A nanobody against a DUF1652 domain-containing protein

The starting design is a nanobody (VHH) that lays its three CDR loops across helices and adjoining loop residues of its target, a DUF1652 domain-containing protein.

Target sequence: MFPLLQLCQIVESGFYPLSCTCTVNPDGSLRVTIIDPESGRVKLLITGVSTATLTSVRETANFIGELRTELKAGRRAFAG

Starting design: QVQLVESGGGMVQPGGSLRLSCAASGFTSEFNMMSWVRRAPGKGPEWVSYILELLGITDYADSVKGRFTISRDNAKNTLYLQMNSLKPEDTALYYCARKDIIKTEDPRPIWGQGTQVTVSS

Backbone model:
């Protein structure tokens, strides 16, 4: 189980070359914002992410993978 | 503190294969992103691939997908790039880079000195 700060940093690392900001809401849930650094456009914003399901390496990798798939389905934003 | 040394470069014919290594020495932690970046003659740096050590997540530039595979050997603290079906366009100086994703005051990557790959007929 990761401390919340480490969890945010791990999530932020998962979307290169896109920019990702992960912050902790007052209720302990996460806010994940993914931005195309060239345009500054928000590609994905998800709020209220429960940390109860992000307690292992595998679960965290699955979460990041799901968001990467969602980004690919919406646009081909991963080309650098 | 951490030093990266690339090796495994050389000359190879089109269609050939090479495996690059990047040995890390000094203090390391599993909270890192390791990358391969290449610089072709007269061109700027081009990101090739990365691996997030902790999560095992990998990604590749479109130009190398299906031909290159990034991997690591934790026991040897070594990053690899297996390059198959090499093309003349892959000719470049290949660098390994390491960036800490946790507990760092300095977000800048650490770079090796590079290893040359030349693909020519």
């Amino acid at each position: 189980m990761f401390p919340l700060l480490q969890l945010c940093q791990i999530v932020e690392s998962g979307f290169y070359p896109l920019s990702c900001t992960c912050t902790v809401n007052p209720d302990g849930s996460l806010r994940v914002t993914i931005i195309d650094p060239e345009s500054g456009r928000v590609k994905l914003l998800i709020t209220g992410v429960s940390t109860a399901t992000l307690t292992s390496v595998r679960e965290t990798a699955n979460f990041i993978g799901e968001l990467r798939t969602e980004l690919k389905a919406g646009r081909r934003a991963f080309a650098g | 503190q951490v030093q990266l040394v690339e090796s495994g470069g050389g000359m190879v014919q089109p269609g050939g294969s090479l495996r690059l290594s990047c040995a890390a020495s000094g203090f390391t932690s599993e909270f890192n992103m390791m990358s391969w970046v290449r610089r072709a003659p007269g061109k700027g740096p081009e990101w090739v691939s990365y691996i997030l050590e902790l999560l095992g997540i990998t990604d590749y530039a479109d130009s190398v997908k299906g031909r290159f595979t990034i991997s690591r050997d934790n026991a040897k603290n070594t990053l690899y790039l297996q390059m198959n079906s090499l093309k003349p366009e892959d000719t470049a100086l290949y660098y390994c880079a390491r960036k800490d994703i946790i507990k760092t005051e300095d977000p800048r990557p650490i770079w090796g000195q590079g290893t040359q790959v030349t693909v020519s007929s």

All structures here are modelled, so every effect on binding is a prediction and not a measurement. Numbering is sequential along each chain, with no antibody scheme, and residues are the binder's unless marked as the target's.

F31 in CDR1, L54 and L55 in CDR2, and I101 and I102 in CDR3 gather around target I10, a hydrophobic helix residue. Nearby, L52 rests on target S13. Framework W47 and CDR2 Y50 lie against target Y16 in a loop. Y50 also hydrogen bonds to that residue's backbone and to target R68, which forms a salt bridge with D59. Each round mutates the reference, meaning the best design so far.

1. The mutations are F to Y at position 31, L to I at 52 and T to I at 58. The modelled interface improves, and this variant becomes the reference. The ring at 31, now bearing a hydroxyl, trades target I10 for the aromatic target F2. Position 52 stays on target S13, position 58 still only grazes target R68, and I57 loses target I64. The aromatic pairing may help, but no mutation is tested alone.

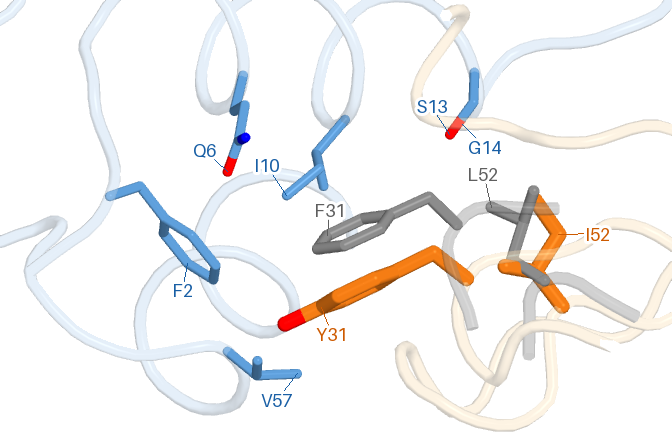
F to Y at 31 and L to I at 52, with old side chains gray, new ones orange, and target residues including F2, I10 and S13 blue. Dashes in these pictures mark polar contacts in a single prediction; the text goes by what most predictions agree on, which may be fewer bonds.

2. CDR2 takes Y to L at position 50, L to T at 54 and L to D at 55. Computed binding goes down sharply. The model cannot place the variant reliably, so only the old contacts offer clues. Leucine cannot make the hydrogen bonds of Y50, threonine offers target V57 less nonpolar surface, and aspartate would bring a charge against target I10 and A61.

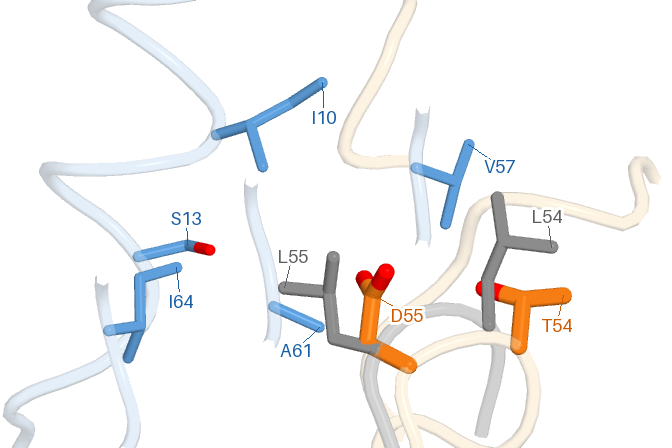
L to D at 55 and L to T at 54, laid onto the reference pose near target I10, V57 and A61.

3. With L to I at position 55 and I to Y at 102, the design is far less likely to bind, by the model. No trustworthy pose emerges. Both original residues touch target I10, with L55 also on target A61 and I102 on target Q6. An earlier branch in one side chain or a bulky ring in the other may fit poorly against these helices.

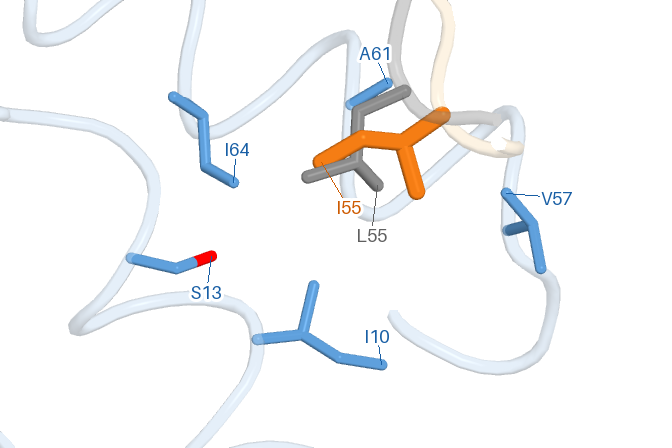
L to I at 55, beside target I10, A61 and I64.

4. This round pairs L to V at position 54 with I to L at 102. Computed binding goes up, and both mutations carry forward. The shorter V54 only brushes target V57, while L102 keeps target Q6 and I10. Elsewhere L55 gains target I64, I57 gains target G14, and I101 loses target I10. The benefit may come from CDR2 settling differently, since neither new side chain adds a contact.

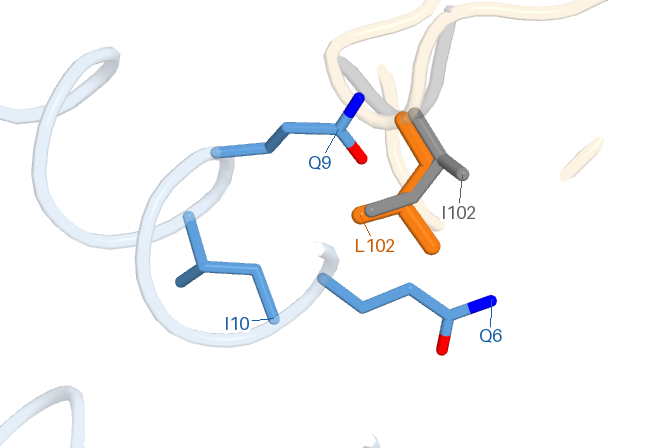
I to L at 102, with target Q6, Q9 and I10.

5. Y to V at position 31 comes with D to L at 59, and the modelled interface deteriorates badly. The variant's placement is uncertain. In the reference, Y31 spans target F2, I10 and V57, a reach that valine probably lacks. Leucine at 59 removes the negative charge that pairs with target R68. Either loss could matter.

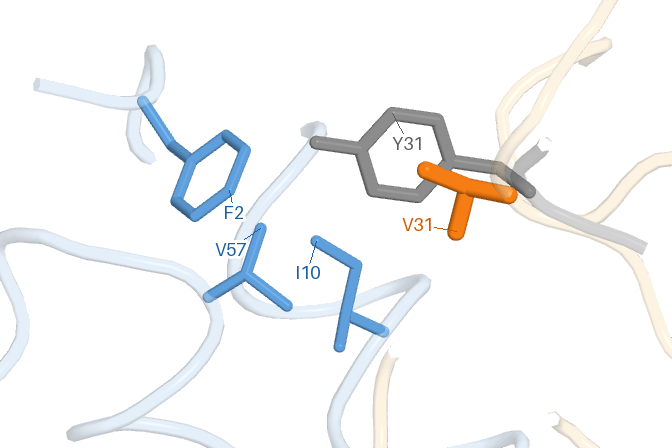
Y to V at 31, near target F2, I10 and V57.

6. After M to I at position 33 and I to L at 101, computed binding falls steeply. M33 in CDR1 lightly touches target S13 and Y16 in the reference, and I101 rests on target S13. Both replacements remain hydrophobic, so altered branching is a possible cause, but there is no dependable pose in which to check it.

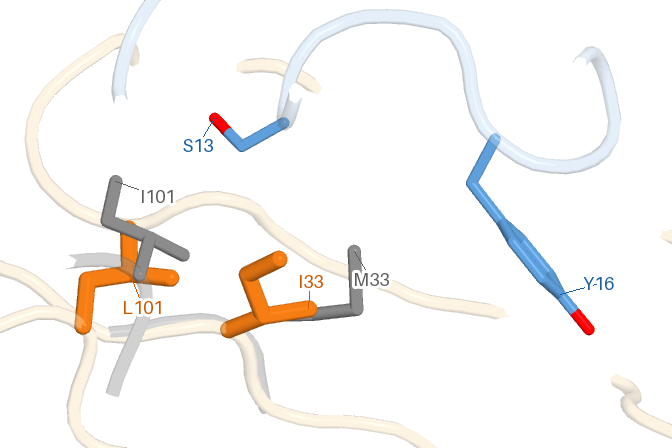
I to L at 101 and M to I at 33, laid onto the reference pose by target S13 and Y16.

7. The mutations are Y to L at position 31, Y to F at 50 and I to V at 58. The modelled interface deteriorates greatly. L31 keeps target I10 but misses target F2 and V57. F50 lies against target Y16 and R68, yet has no hydroxyl to bond with the target backbone. V58 makes no lasting contact, and L55, I57 and K103 lose target I64, G14 and Q9 respectively. Losing either tyrosine plausibly loosens the wider fit.

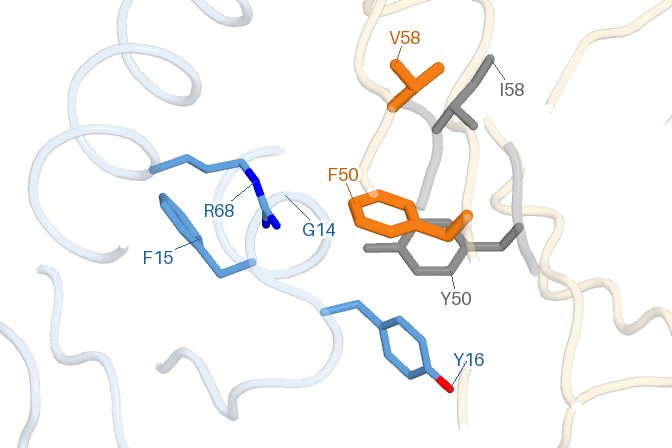
Y to F at 50 and I to V at 58, with target Y16 and R68.

8. CDR3 takes L to I at position 102, K to R at 103 and P to N at 107. The variant is more likely to bind, by the model, and becomes the reference. Where K103 simply leans on target Q9, R103 adds a backbone hydrogen bond to it and a salt bridge with target E12. I102 keeps target Q6 and I10, and position 107 has no stable contact before or after. Arginine's broad, charged head suits this polar side of the helix and is the likeliest contributor, though it is not isolated.

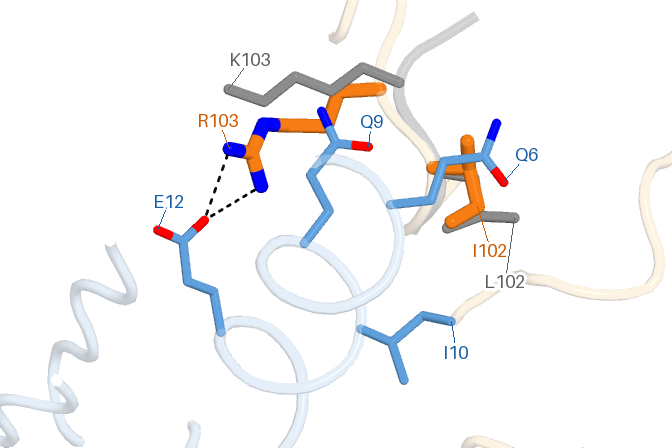
L to I at 102 and K to R at 103, against target Q6, Q9, I10 and E12.

9. Y to L at position 50, I to V at 52 and I to V at 57 together send computed binding far down. The model settles on no clear arrangement. Each side chain shrinks: position 50 gives up the ring and hydroxyl that engage target Y16 and R68, and valine at 52 offers target S13 less surface. The binder's I57 makes only glancing contacts in the reference, so its part is harder to judge.

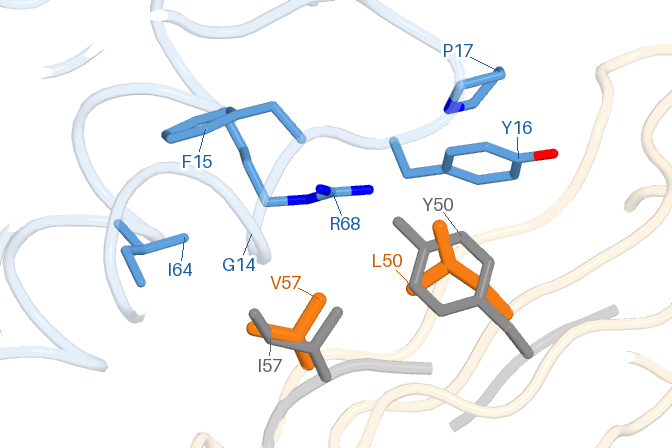
Y to L at 50 and I to V at 57, near target G14, Y16, I64 and R68.

10. Y to F at position 50 is combined with I to F at 101. The design is much less likely to bind, by the model, and its pose is unresolved. Phenylalanine at 50 cannot hydrogen bond to target R68 or the backbone of target Y16. At 101, a rigid ring may crowd the helix where isoleucine meets the small target S13.

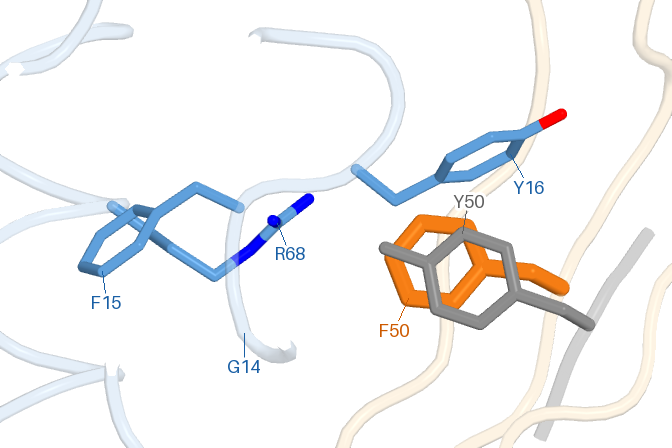
Y to F at 50, with target G14, F15, Y16 and R68.

11. This round makes Y to R at position 50, I to M at 52 and R to P at 103. The modelled interface deteriorates severely, leaving no credible pose. Arginine at 50 would put a positive charge near target R68, and methionine changes the shape facing target S13. Proline cannot pair with target E12, and its constrained backbone may disturb the hydrogen bond to target Q9.

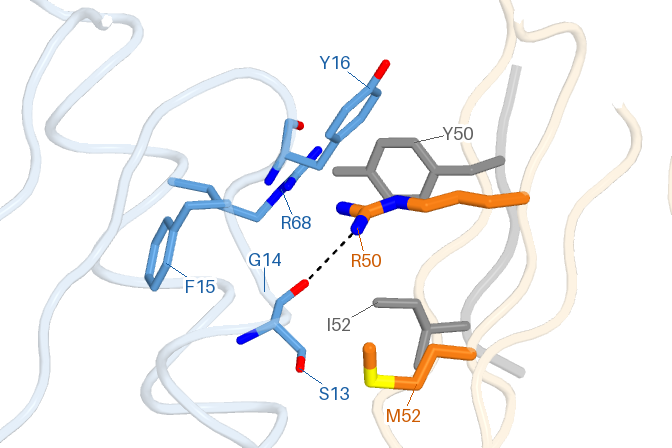
Y to R at 50 and I to M at 52, beside target S13, Y16 and R68.

12. With Y to F at position 50, I to L at 52 and I to Q at 58, computed binding drops a long way. F50 touches target Y16 and R68 without hydrogen bonding to either, L52 stays on target S13, and Q58 finds no steady partner. Farther off, Y31 loses target V57, I102 loses target I10, R103 loses its hydrogen bond to target Q9, and K65 nears the like-charged target K72. New contacts from L55 to target T60 and I57 to target I64 apparently cannot compensate. As in rounds 7 and 10, the missing hydroxyl is a suspect.

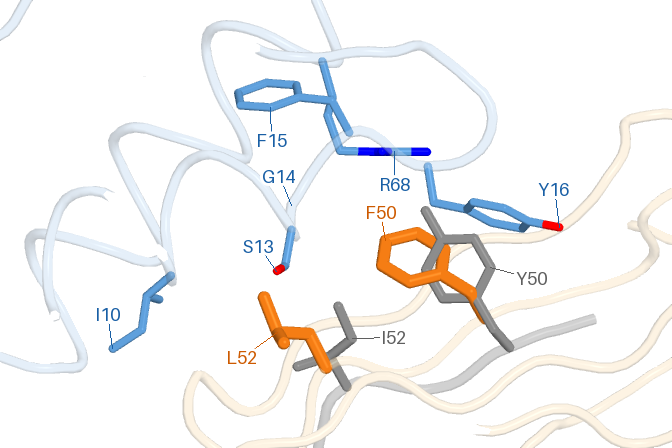
Y to F at 50 and I to L at 52, near target S13, Y16 and R68.

13. The mutations are Y to V at position 31, V to I at 54 and R to K at 103. By the model, binding becomes far less likely. V31 retains only target I10. K103 keeps the positive charge, yet loses the salt bridge to target E12 and scarcely reaches target Q9. These losses seem to outweigh the closer fit of I54 on target V57 and I101 on target I10.

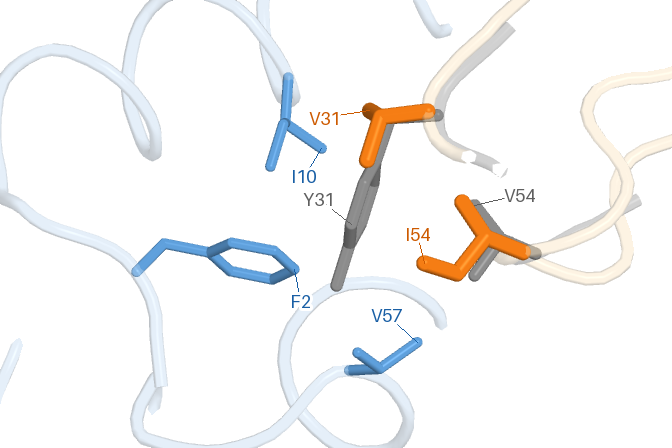
Y to V at 31 and V to I at 54, with target F2, I10 and V57.

14. V to F at position 54 joins I to L at 101 and T to S at 104. Computed binding goes down. F54 reaches target I10 and V57, L101 stays on target S13, and position 104 has no regular contact either way. However, R103 loses its hydrogen bond to target Q9 and its salt bridge with target E12. The mutations flanking it may shift CDR3, so that an unchanged residue bears the cost.

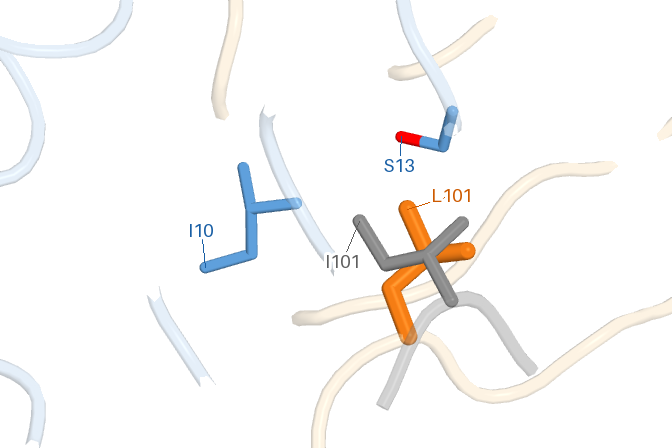
I to L at 101, against target I10 and S13.

15. Under Y to M at position 50, L to F at 55 and I to Q at 101, the modelled interface deteriorates sharply. The variant cannot be positioned with confidence. Methionine lacks the ring and hydroxyl that engage target Y16, phenylalanine may be too large beside target I10 and A61, and glutamine puts a polar group where isoleucine rests on target S13.

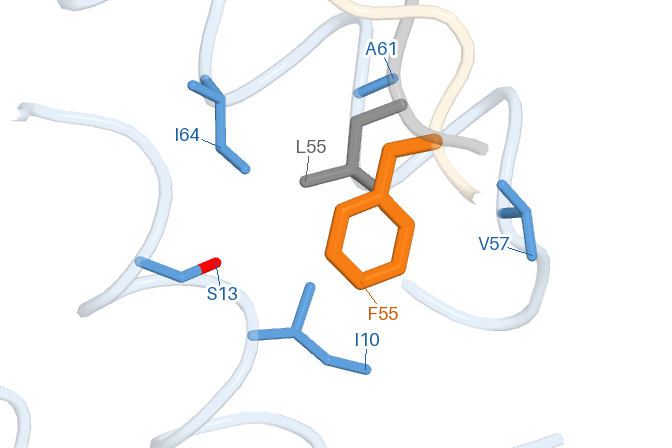
L to F at 55, near target I10, A61 and I64.

16. M to F at position 33 accompanies V to F at 54. The modelled interface improves, and both mutations are kept. F33 sits against target Y16, which methionine only skims, and F54 meets target I10, whereas valine just brushes target V57. I101 regains target I10, while Y31 loses target V57. The rings plausibly fill loosely occupied space. F54 also appears in round 14, which suggests that the decline there involves its companion mutations.

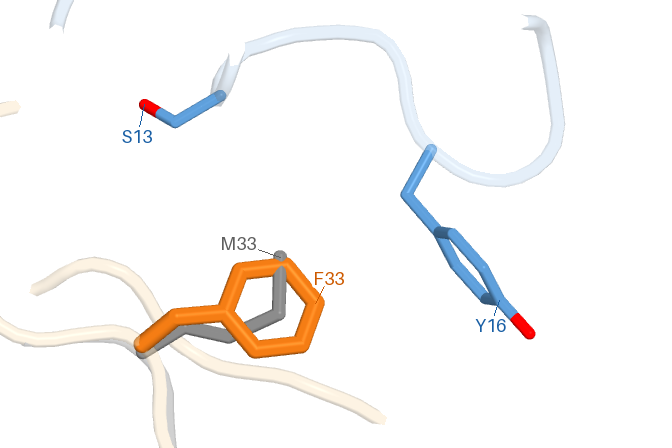
M to F at 33, beside target S13 and Y16.

The round 16 variant is the best overall, with a confidently modelled interface and computed binding far above the start. It differs from the start by Y31, F33, I52, F54, I58, R103 and N107.

Final design: QVQLVESGGGMVQPGGSLRLSCAASGFTSEYNFMSWVRRAPGKGPEWVSYIIEFLGIIDYADSVKGRFTISRDNAKNTLYLQMNSLKPEDTALYYCARKDIIRTEDNRPIWGQGTQVTVSS

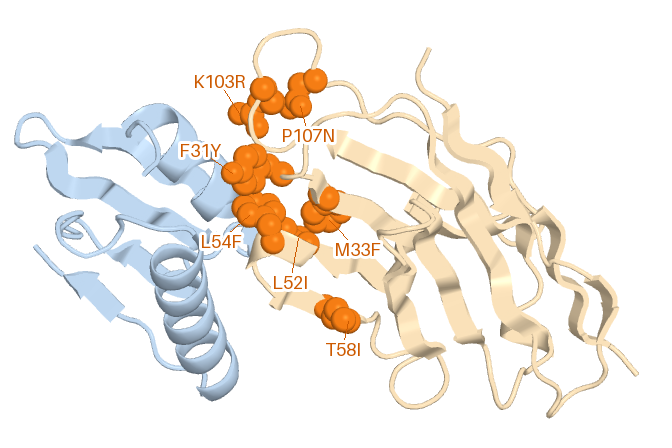
The whole final complex, with the target pale blue, the binder pale orange, and side chains that differ from the start as orange spheres.

The predictions favor a hydrophobic cluster around target I10, built from F54, L55, I101 and I102, with Y31 alongside on target F2. Around target Y16 they favor the aromatic rings of F33, W47 and Y50. Tyrosine seems especially suited to position 50, where it hydrogen bonds to both the target backbone and target R68. Matching charges complete the site: aspartate at 59 for target R68, and arginine at 103 by target Q9. The arginine's salt bridge to target E12 is less certain, appearing in earlier models but not the final one.

Computed binding is much lower in every variant that replaces Y50, L55 or D59, or puts a smaller aliphatic residue at 31. It is also lower whenever I101 or R103 is replaced. Because these mutations always come with others, the preferences remain inferences. On that footing, the predictions favor keeping the hydroxyl at 50 and the acid at 59, and avoiding charge or extra bulk at 55 and aromatic rings at 101 and 102.